# Mutating a minibinder against methylmalonyl-CoA epimerase

The starting design was an 83-residue minibinder modelled against methylmalonyl-CoA epimerase from Actinomycetes. Its third strand paired with a target strand, and its first helix lay alongside. All structures and outcomes here came from computational prediction, and none was checked by experiment.

Target sequence: MTFGFQFDHVGITTTTAHLDQTIAWYRDHLDFLVIQQFEVGESVFTFIGTDNITIEIISAGAAKNPAPAAESLPASHDVERLHHVCLRVPDLDAAITELDRRGVALFAGPMTVEKSGQRFAFIRDNIGTIIEITEAVPVAG

Starting design: MFERVLQKTLRRARERLPPGGYLKLSLRQDGDITRVVVRIYDADGREVQDYLLMGKLPTRAERREVRRAYRRYRRELAREFRR

Co-folded model of the target and the binder:
């Protein structure tokens, strides 16, 4: 028997004050949809994404101070636990151009893995969540 | 993409139907924002769960495409659950 895992979603947290701006950030910059939203007590659970990507945003009922975002990619490696989510695109240069048009600056890159030729870059969302944008490898024809 | 997410949401809602339950859809478009709600009802007509699908569709063509998909799914559900 195998577990039969399939990826479902990644969870991130926001302060209550940052929930709406975070939903708007993903909507306006990455074209994400809200897929589901509900409240349990004062906590709000919002699922955003596309047809194959889901991020759960959890906001607590009480306002809290946000943790500082990392100042640079090397500094971001100092913290244990989940570091980033990765989204794949067919054309990294086109994606970077469109992100720039939308006001989303690169956090790092673009970079190329020398041995494999894999291309990627990093951005951050409005609250400091690190997102990798990686280029799909062409399918050998 | 909005339609593909709606299709996925409808599949999830069908998996969660209680015995004798049914689904209903509603649509609201305000400017660039489109909202579709998928509601799950039990056999007694009580809403037991819903899913809110909400996003920005900046062009008239995109909004129209979603309206067409919505009408199609609404008709399918009406036939399936009203006989």

The binder's Leu52 and Met54 formed backbone hydrogen bonds with target Gln36 and Val34, respectively. Its Met1, Phe2 and Val5 covered target Leu33, while its Arg4 and Lys56 made salt bridges to target Asp51 and Asp28. Each round mutated the binder and was judged against the incumbent, the best design up to that point.

## Round 1: valine 5 to serine, tyrosine 51 to aspartate

Val5, in the first helix, rested against target Leu33, Thr50 and Asp51, and Tyr51, in the third strand, against target Gln36. The pair was predicted to be very harmful and was dropped. No reliable binding mode emerged, perhaps because both replacements removed nonpolar surface.

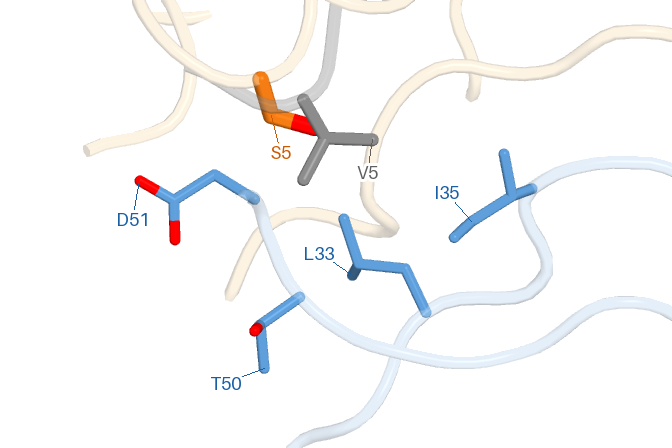
Valine 5 to serine, overlaid on the incumbent's pose near target Leu33, Thr50 and Asp51, with the old side chain gray, the new orange and target residues blue. Dashes in these pictures mark polar contacts in a single prediction; only those that persist from model to model count as bonds in the text.

## Round 2: arginine 4 to alanine, valine 5 to isoleucine

Arg4 formed the salt bridge to target Asp51, which Val5 also touched. The modelled interaction got much weaker, and the incumbent stayed. The binder's placement became uncertain, possibly through the lost charge or crowding by isoleucine's extra carbon.

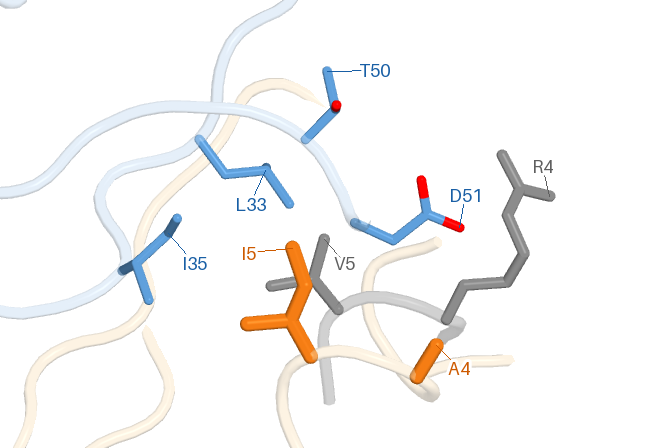
Arginine 4 to alanine and valine 5 to isoleucine, with target Leu33, Thr50 and Asp51.

## Round 3: arginine 12 to lysine, leucine 52 to phenylalanine

The helix's Arg12 grazed target Ile35 and Gln36, and Leu52 bonded to the Gln36 backbone. This variant underperformed in silico and was set aside. Lys12 only brushed target Ile35. Phe52 lay against target Val34, Gln36 and Gln37 but lacked the backbone bond, so added packing may not have compensated for poorer strand pairing.

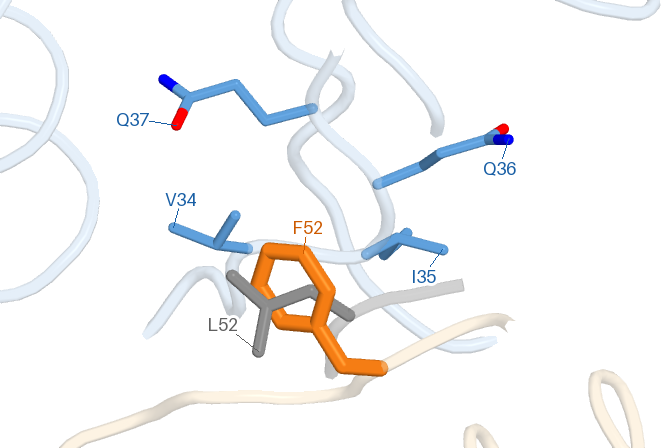
Leucine 52 to phenylalanine, with target Val34 through Gln37.

## Round 4: lysine 8 to phenylalanine, glutamine 49 to leucine

Lys8 donated a hydrogen bond to the backbone of target Asp51, while Gln49 skimmed target Gln36. The mutations were expected to hurt and were not kept. Leu49 remained peripheral, and Phe8, whose ring cannot donate that bond, found no lasting contact, a plausible source of the loss.

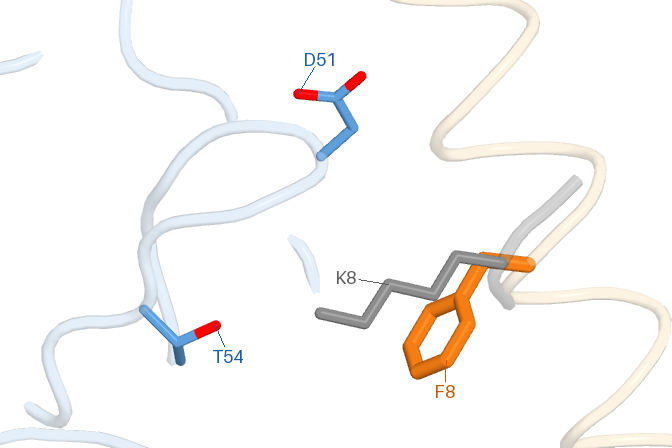
Lysine 8 to phenylalanine, with target Asp51 and Thr54.

## Round 5: arginine 12 to isoleucine, aspartate 50 to serine

Both residues made only glancing contact with target Gln36, as Arg12 also did with target Ile35. The combination was predicted to be strongly deleterious and was discarded. It had no dependable pose, a result those faint contacts did not explain.

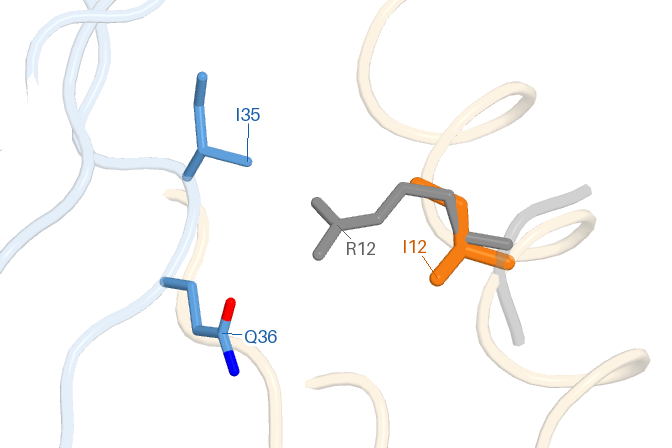
Arginine 12 to isoleucine, with target Ile35 and Gln36.

## Round 6: arginine 4 to lysine, leucine 53 to tryptophan

Arg4 paired with target Asp51, and Leu53, in the third strand, lightly touched target Val34 and Ile35. The incumbent far outperformed this variant in silico and remained. The binder could not be placed reliably. Lysine preserved charge but had less reach, and tryptophan may have been too bulky beside the paired strands.

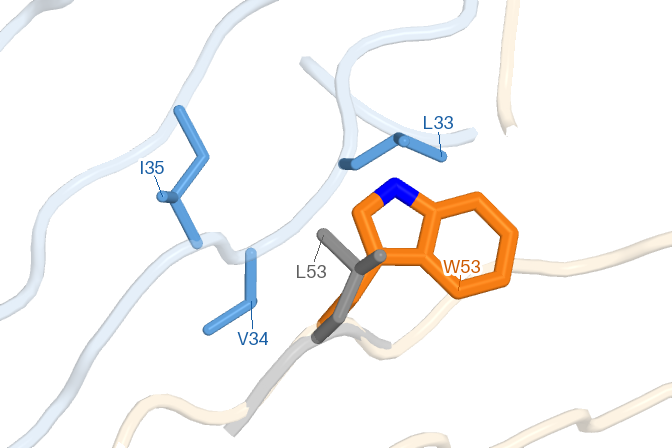
Leucine 53 to tryptophan, overlaid on the incumbent's pose near target Leu33, Val34 and Ile35.

## Round 7: aspartate 50 to serine, leucine 52 to asparagine

Asp50 sat at the fringe of target Gln36, Leu52's backbone partner. The modelled interaction got weaker, so neither mutation was retained. Ser50 made a backbone hydrogen bond to target Gln36, Asn52 paired with the backbone of target Ile35, and the binder's Leu53 settled against Ile35. These apparent gains left the decline unexplained.

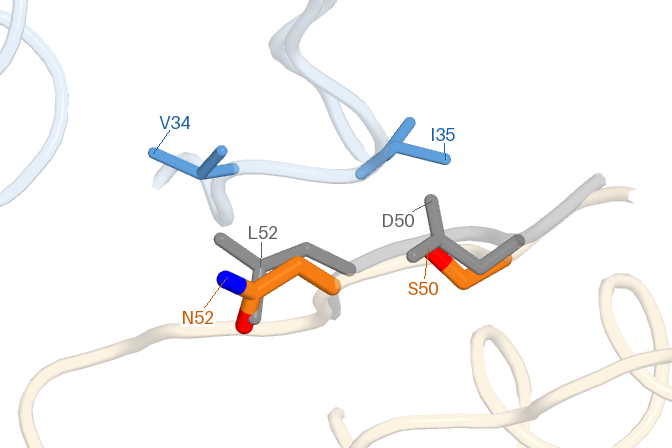
Leucine 52 to asparagine and aspartate 50 to serine, with target Val34 and Ile35.

## Round 8: arginine 4 to glutamine, lysine 8 to glutamate

These helix residues held target Asp51 by its side chain and backbone, respectively. Replacing them was expected to hurt badly, and the incumbent stood. No trustworthy pose remained, plausibly because two positive charges vanished and a negative one appeared near the aspartate.

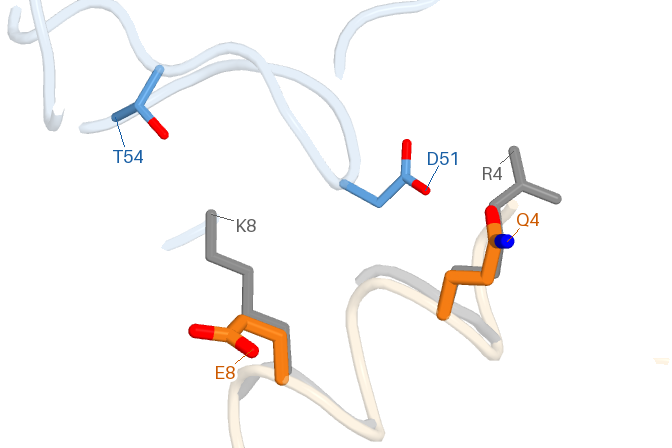
Arginine 4 to glutamine and lysine 8 to glutamate, overlaid on the incumbent's pose near target Asp51 and Thr54.

## Round 9: arginine 12 to glutamine, tyrosine 51 to histidine

Tyr51 leaned on target Gln36, while Arg12 just reached that residue and target Ile35. The variant underperformed severely in silico and was abandoned. Its docking was uncertain; histidine's smaller ring may have covered Gln36 poorly, although losing the arginine could also have mattered.

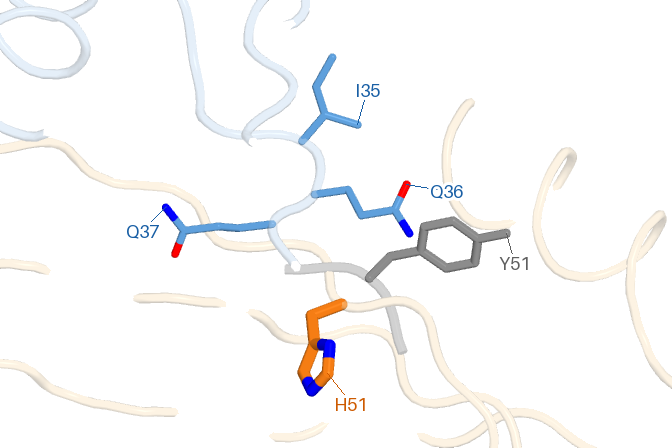
Tyrosine 51 to histidine, with target Ile35, Gln36 and Gln37.

## Round 10: methionine 1 to arginine, glycine 55 to leucine

The terminal Met1 lay on target Leu33 and Thr50, and Gly55, in the third strand, scarcely met Leu33. A much weaker modelled interaction ruled this pair out. No clear pose was found, perhaps because a charge suited the nonpolar patch poorly or leucine lacked room.

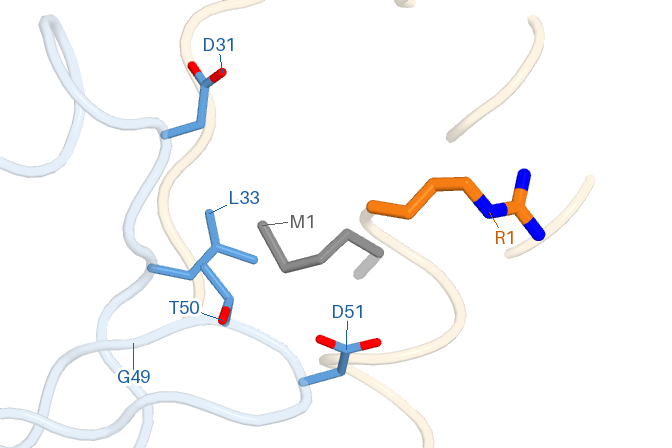
Methionine 1 to arginine, with target Asp31, Leu33, Thr50 and Asp51.

## Round 11: threonine 9 to tyrosine, leucine 52 to tryptophan

Thr9, in the helix, hardly reached target Ile35, and Leu52 was backbone-bonded to target Gln36. The pair was predicted to be beneficial and became the incumbent. Tyr9 now pressed against target Ile35, while Trp52 covered target Val34 and Gln37 and bonded to the Ile35 backbone. The binder's Lys8 added packing against target Asp51, and its Asp50 gained a backbone hydrogen bond to target Gln36.

Unlike Phe52 or Asn52, Trp52 combined side-chain packing with strand pairing. That may have helped, but its contribution could not be separated from Tyr9's.

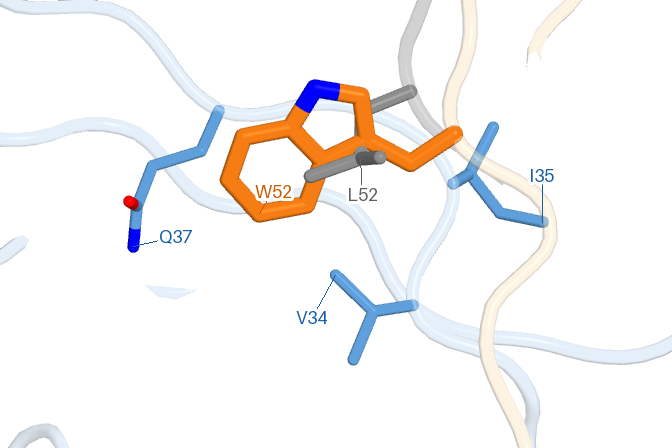
Leucine 52 to tryptophan, with target Val34, Ile35 and Gln37.

## Round 12: phenylalanine 2 to histidine, tyrosine 51 to leucine

Phe2 covered target Leu33, and Tyr51 lay against target Gln36. The mutations were predicted to be highly harmful and were rejected. The binder lost its defined placement, suggesting that at least one of these sites needed its original large ring.

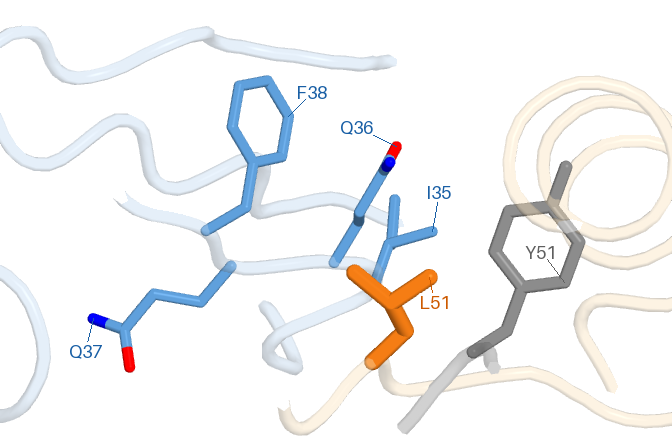
Tyrosine 51 to leucine, with target Ile35 through Phe38.

## Round 13: tyrosine 9 to phenylalanine, lysine 56 to asparagine

Tyr9 contacted target Ile35, while Lys56, in the third strand, lay along target Arg27 and paired with target Asp28. The modelled interaction got far weaker, leaving the incumbent in place. No reliable pose resulted. Short, neutral asparagine probably could not replace lysine, though the missing tyrosine hydroxyl may have contributed.

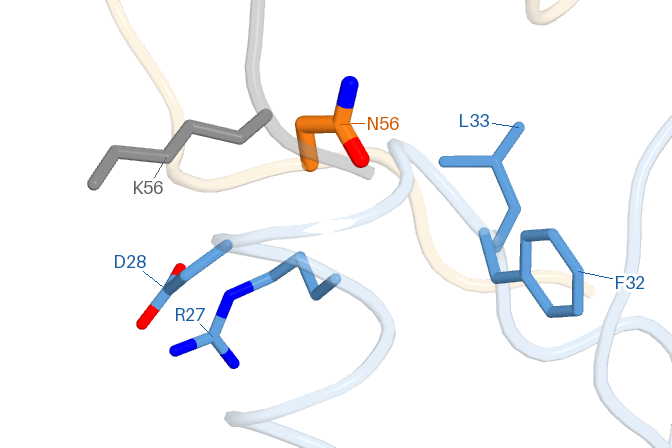
Lysine 56 to asparagine, with target Arg27, Asp28, Phe32 and Leu33.

## Round 14: phenylalanine 2 to leucine, lysine 56 to alanine

Phe2 sat on target Leu33, and Lys56 engaged target Arg27 and Asp28. This pair was expected to hurt greatly and went no further. Docking was again ambiguous, consistent with smaller side chains leaving both patches less covered.

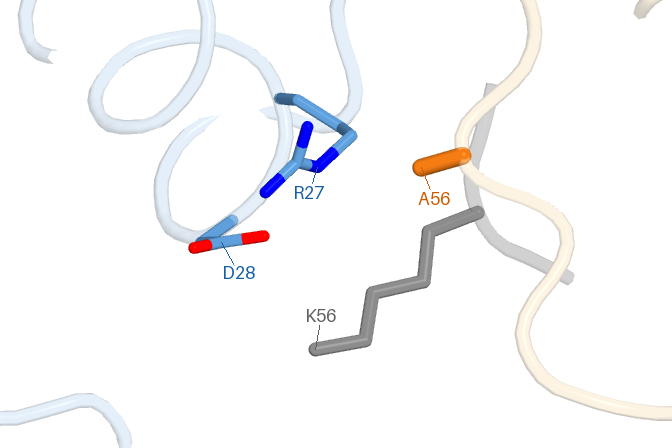
Lysine 56 to alanine, with target Arg27 and Asp28.

## Round 15: arginine 4 to tyrosine, arginine 12 to lysine

In this incumbent, Arg12 formed a salt bridge with target Asp8, as Arg4 did with target Asp51. The variant was predicted to be markedly deleterious and was not adopted. Tyr4 still touched target Asp51, but Lys12 held no persistent contact. Losing both bridges was the likely cost, and positive charge alone seemed insufficient at position 12.

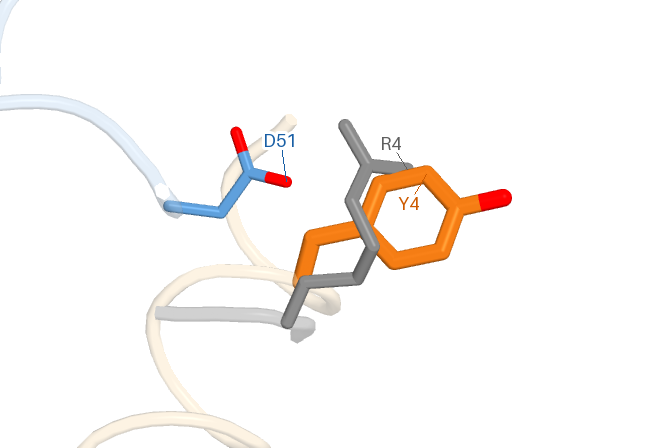
Arginine 4 to tyrosine, with target Asp51.

## Round 16: phenylalanine 2 to serine, arginine 12 to phenylalanine

Phe2 shielded target Leu33, and Arg12 reached target Asp8. The variant underperformed by a wide margin in silico, so the incumbent held. Its pose was unresolved, perhaps because it surrendered both a hydrophobic contact and a charge pair.

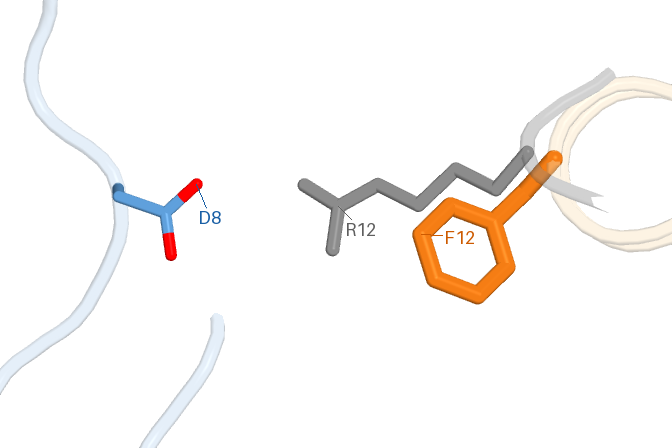
Arginine 12 to phenylalanine, overlaid on the incumbent's pose near target Asp8.

## Round 17: aspartate 50 to histidine, methionine 54 to isoleucine

Asp50 made a backbone hydrogen bond to target Gln36, and Met54 both touched target Val34 and paired with its backbone. The modelled interaction got stronger, and both mutations were carried forward. His50 only grazed target Gln36, and Ile54 kept just the backbone bond. Elsewhere, the binder's Ile33, Trp52 and Leu53 gained packing against target Arg27, Ile35 and Leu33, respectively. Isoleucine's branched side chain favors strands and may have seated the binder better, though neither mutation was tested alone.

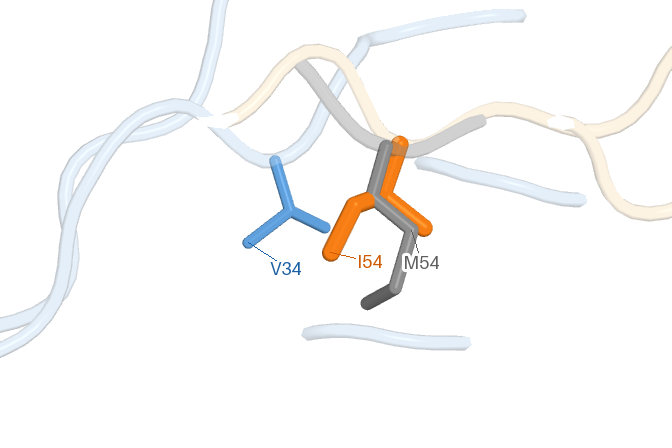
Methionine 54 to isoleucine, with target Val34.

## Round 18: tyrosine 9 to phenylalanine, arginine 12 to isoleucine

Tyr9 rested on target Ile35, and Arg12 bridged to target Asp8. The pair was predicted to be harmful and was left behind. Phe9 preserved the packing, whereas Ile12 had no stable partner, making the lost salt bridge the likelier cause.

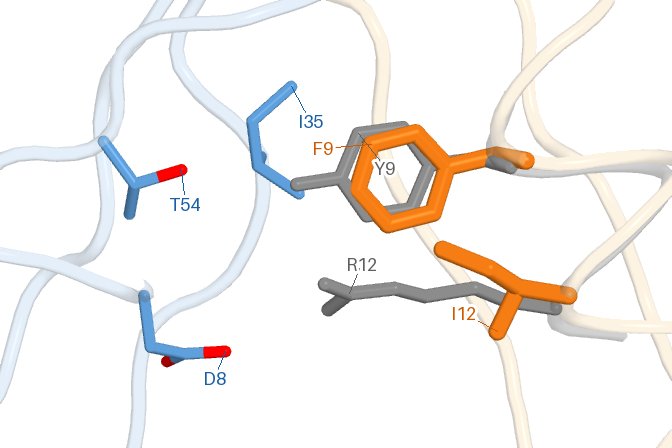
Tyrosine 9 to phenylalanine and arginine 12 to isoleucine, with target Asp8, Ile35 and Thr54.

## Round 19: leucine 53 to tyrosine, lysine 56 to glutamine

Leu53 nestled against target Leu33, and Lys56 lay along target Arg27, by now without its salt bridge. The mutations were expected to hurt substantially, and the incumbent was kept. No convincing pose emerged. Tyrosine may have crowded position 53, as suspected for tryptophan, or glutamine may have substituted poorly for lysine's long chain.

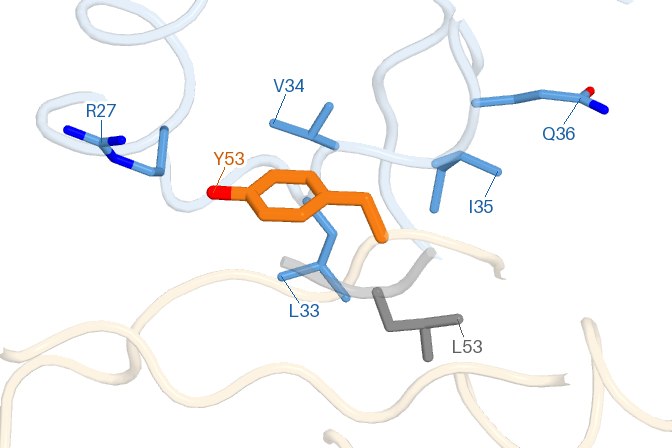
Leucine 53 to tyrosine, overlaid on the incumbent's pose near target Arg27 and Leu33 through Gln36.

## The final design

The best design came from round 17 and carried Tyr9, His50, Trp52 and Ile54. It far outperformed the starting design in silico, with a confidently predicted interface.

Final sequence: MFERVLQKYLRRARERLPPGGYLKLSLRQDGDITRVVVRIYDADGREVQHYWLIGKLPTRAERREVRRAYRRYRRELAREFRR

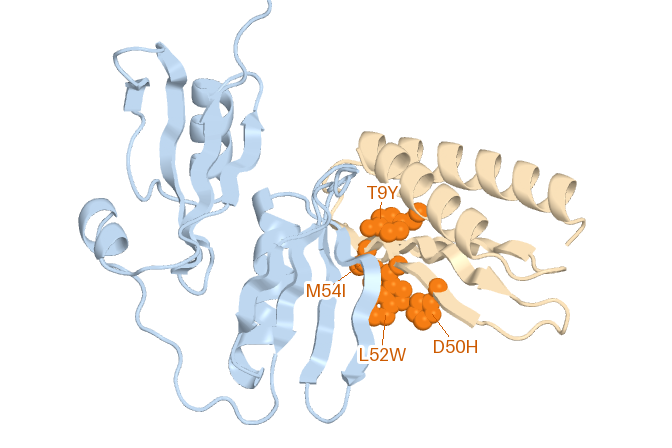
The final complex, with the target pale blue, the binder pale orange and side chains differing from the start as orange spheres.

## What the target wants from a binder

The predictions favored a strand paired with the backbone of target Val34 and Ile35, through binder Ile54 and Trp52, with tryptophan also covering target Val34, Ile35 and Gln37. They favored nonpolar residues at binder positions 1, 2, 5 and 53 around target Leu33 and Thr50, and tyrosines at 9 and 51 over target Ile35 and Gln36. Long basic side chains completed the interface: binder Arg4 and Lys8 at target Asp51, Arg12 at target Asp8, and Lys56 along target Arg27.

Because mutations came in pairs, individual preferences remained inferences. The predictions argued against replacing those basic residues, even arginine with lysine, against shrinking binder Phe2 or Tyr51, and against large aromatic rings at binder position 53.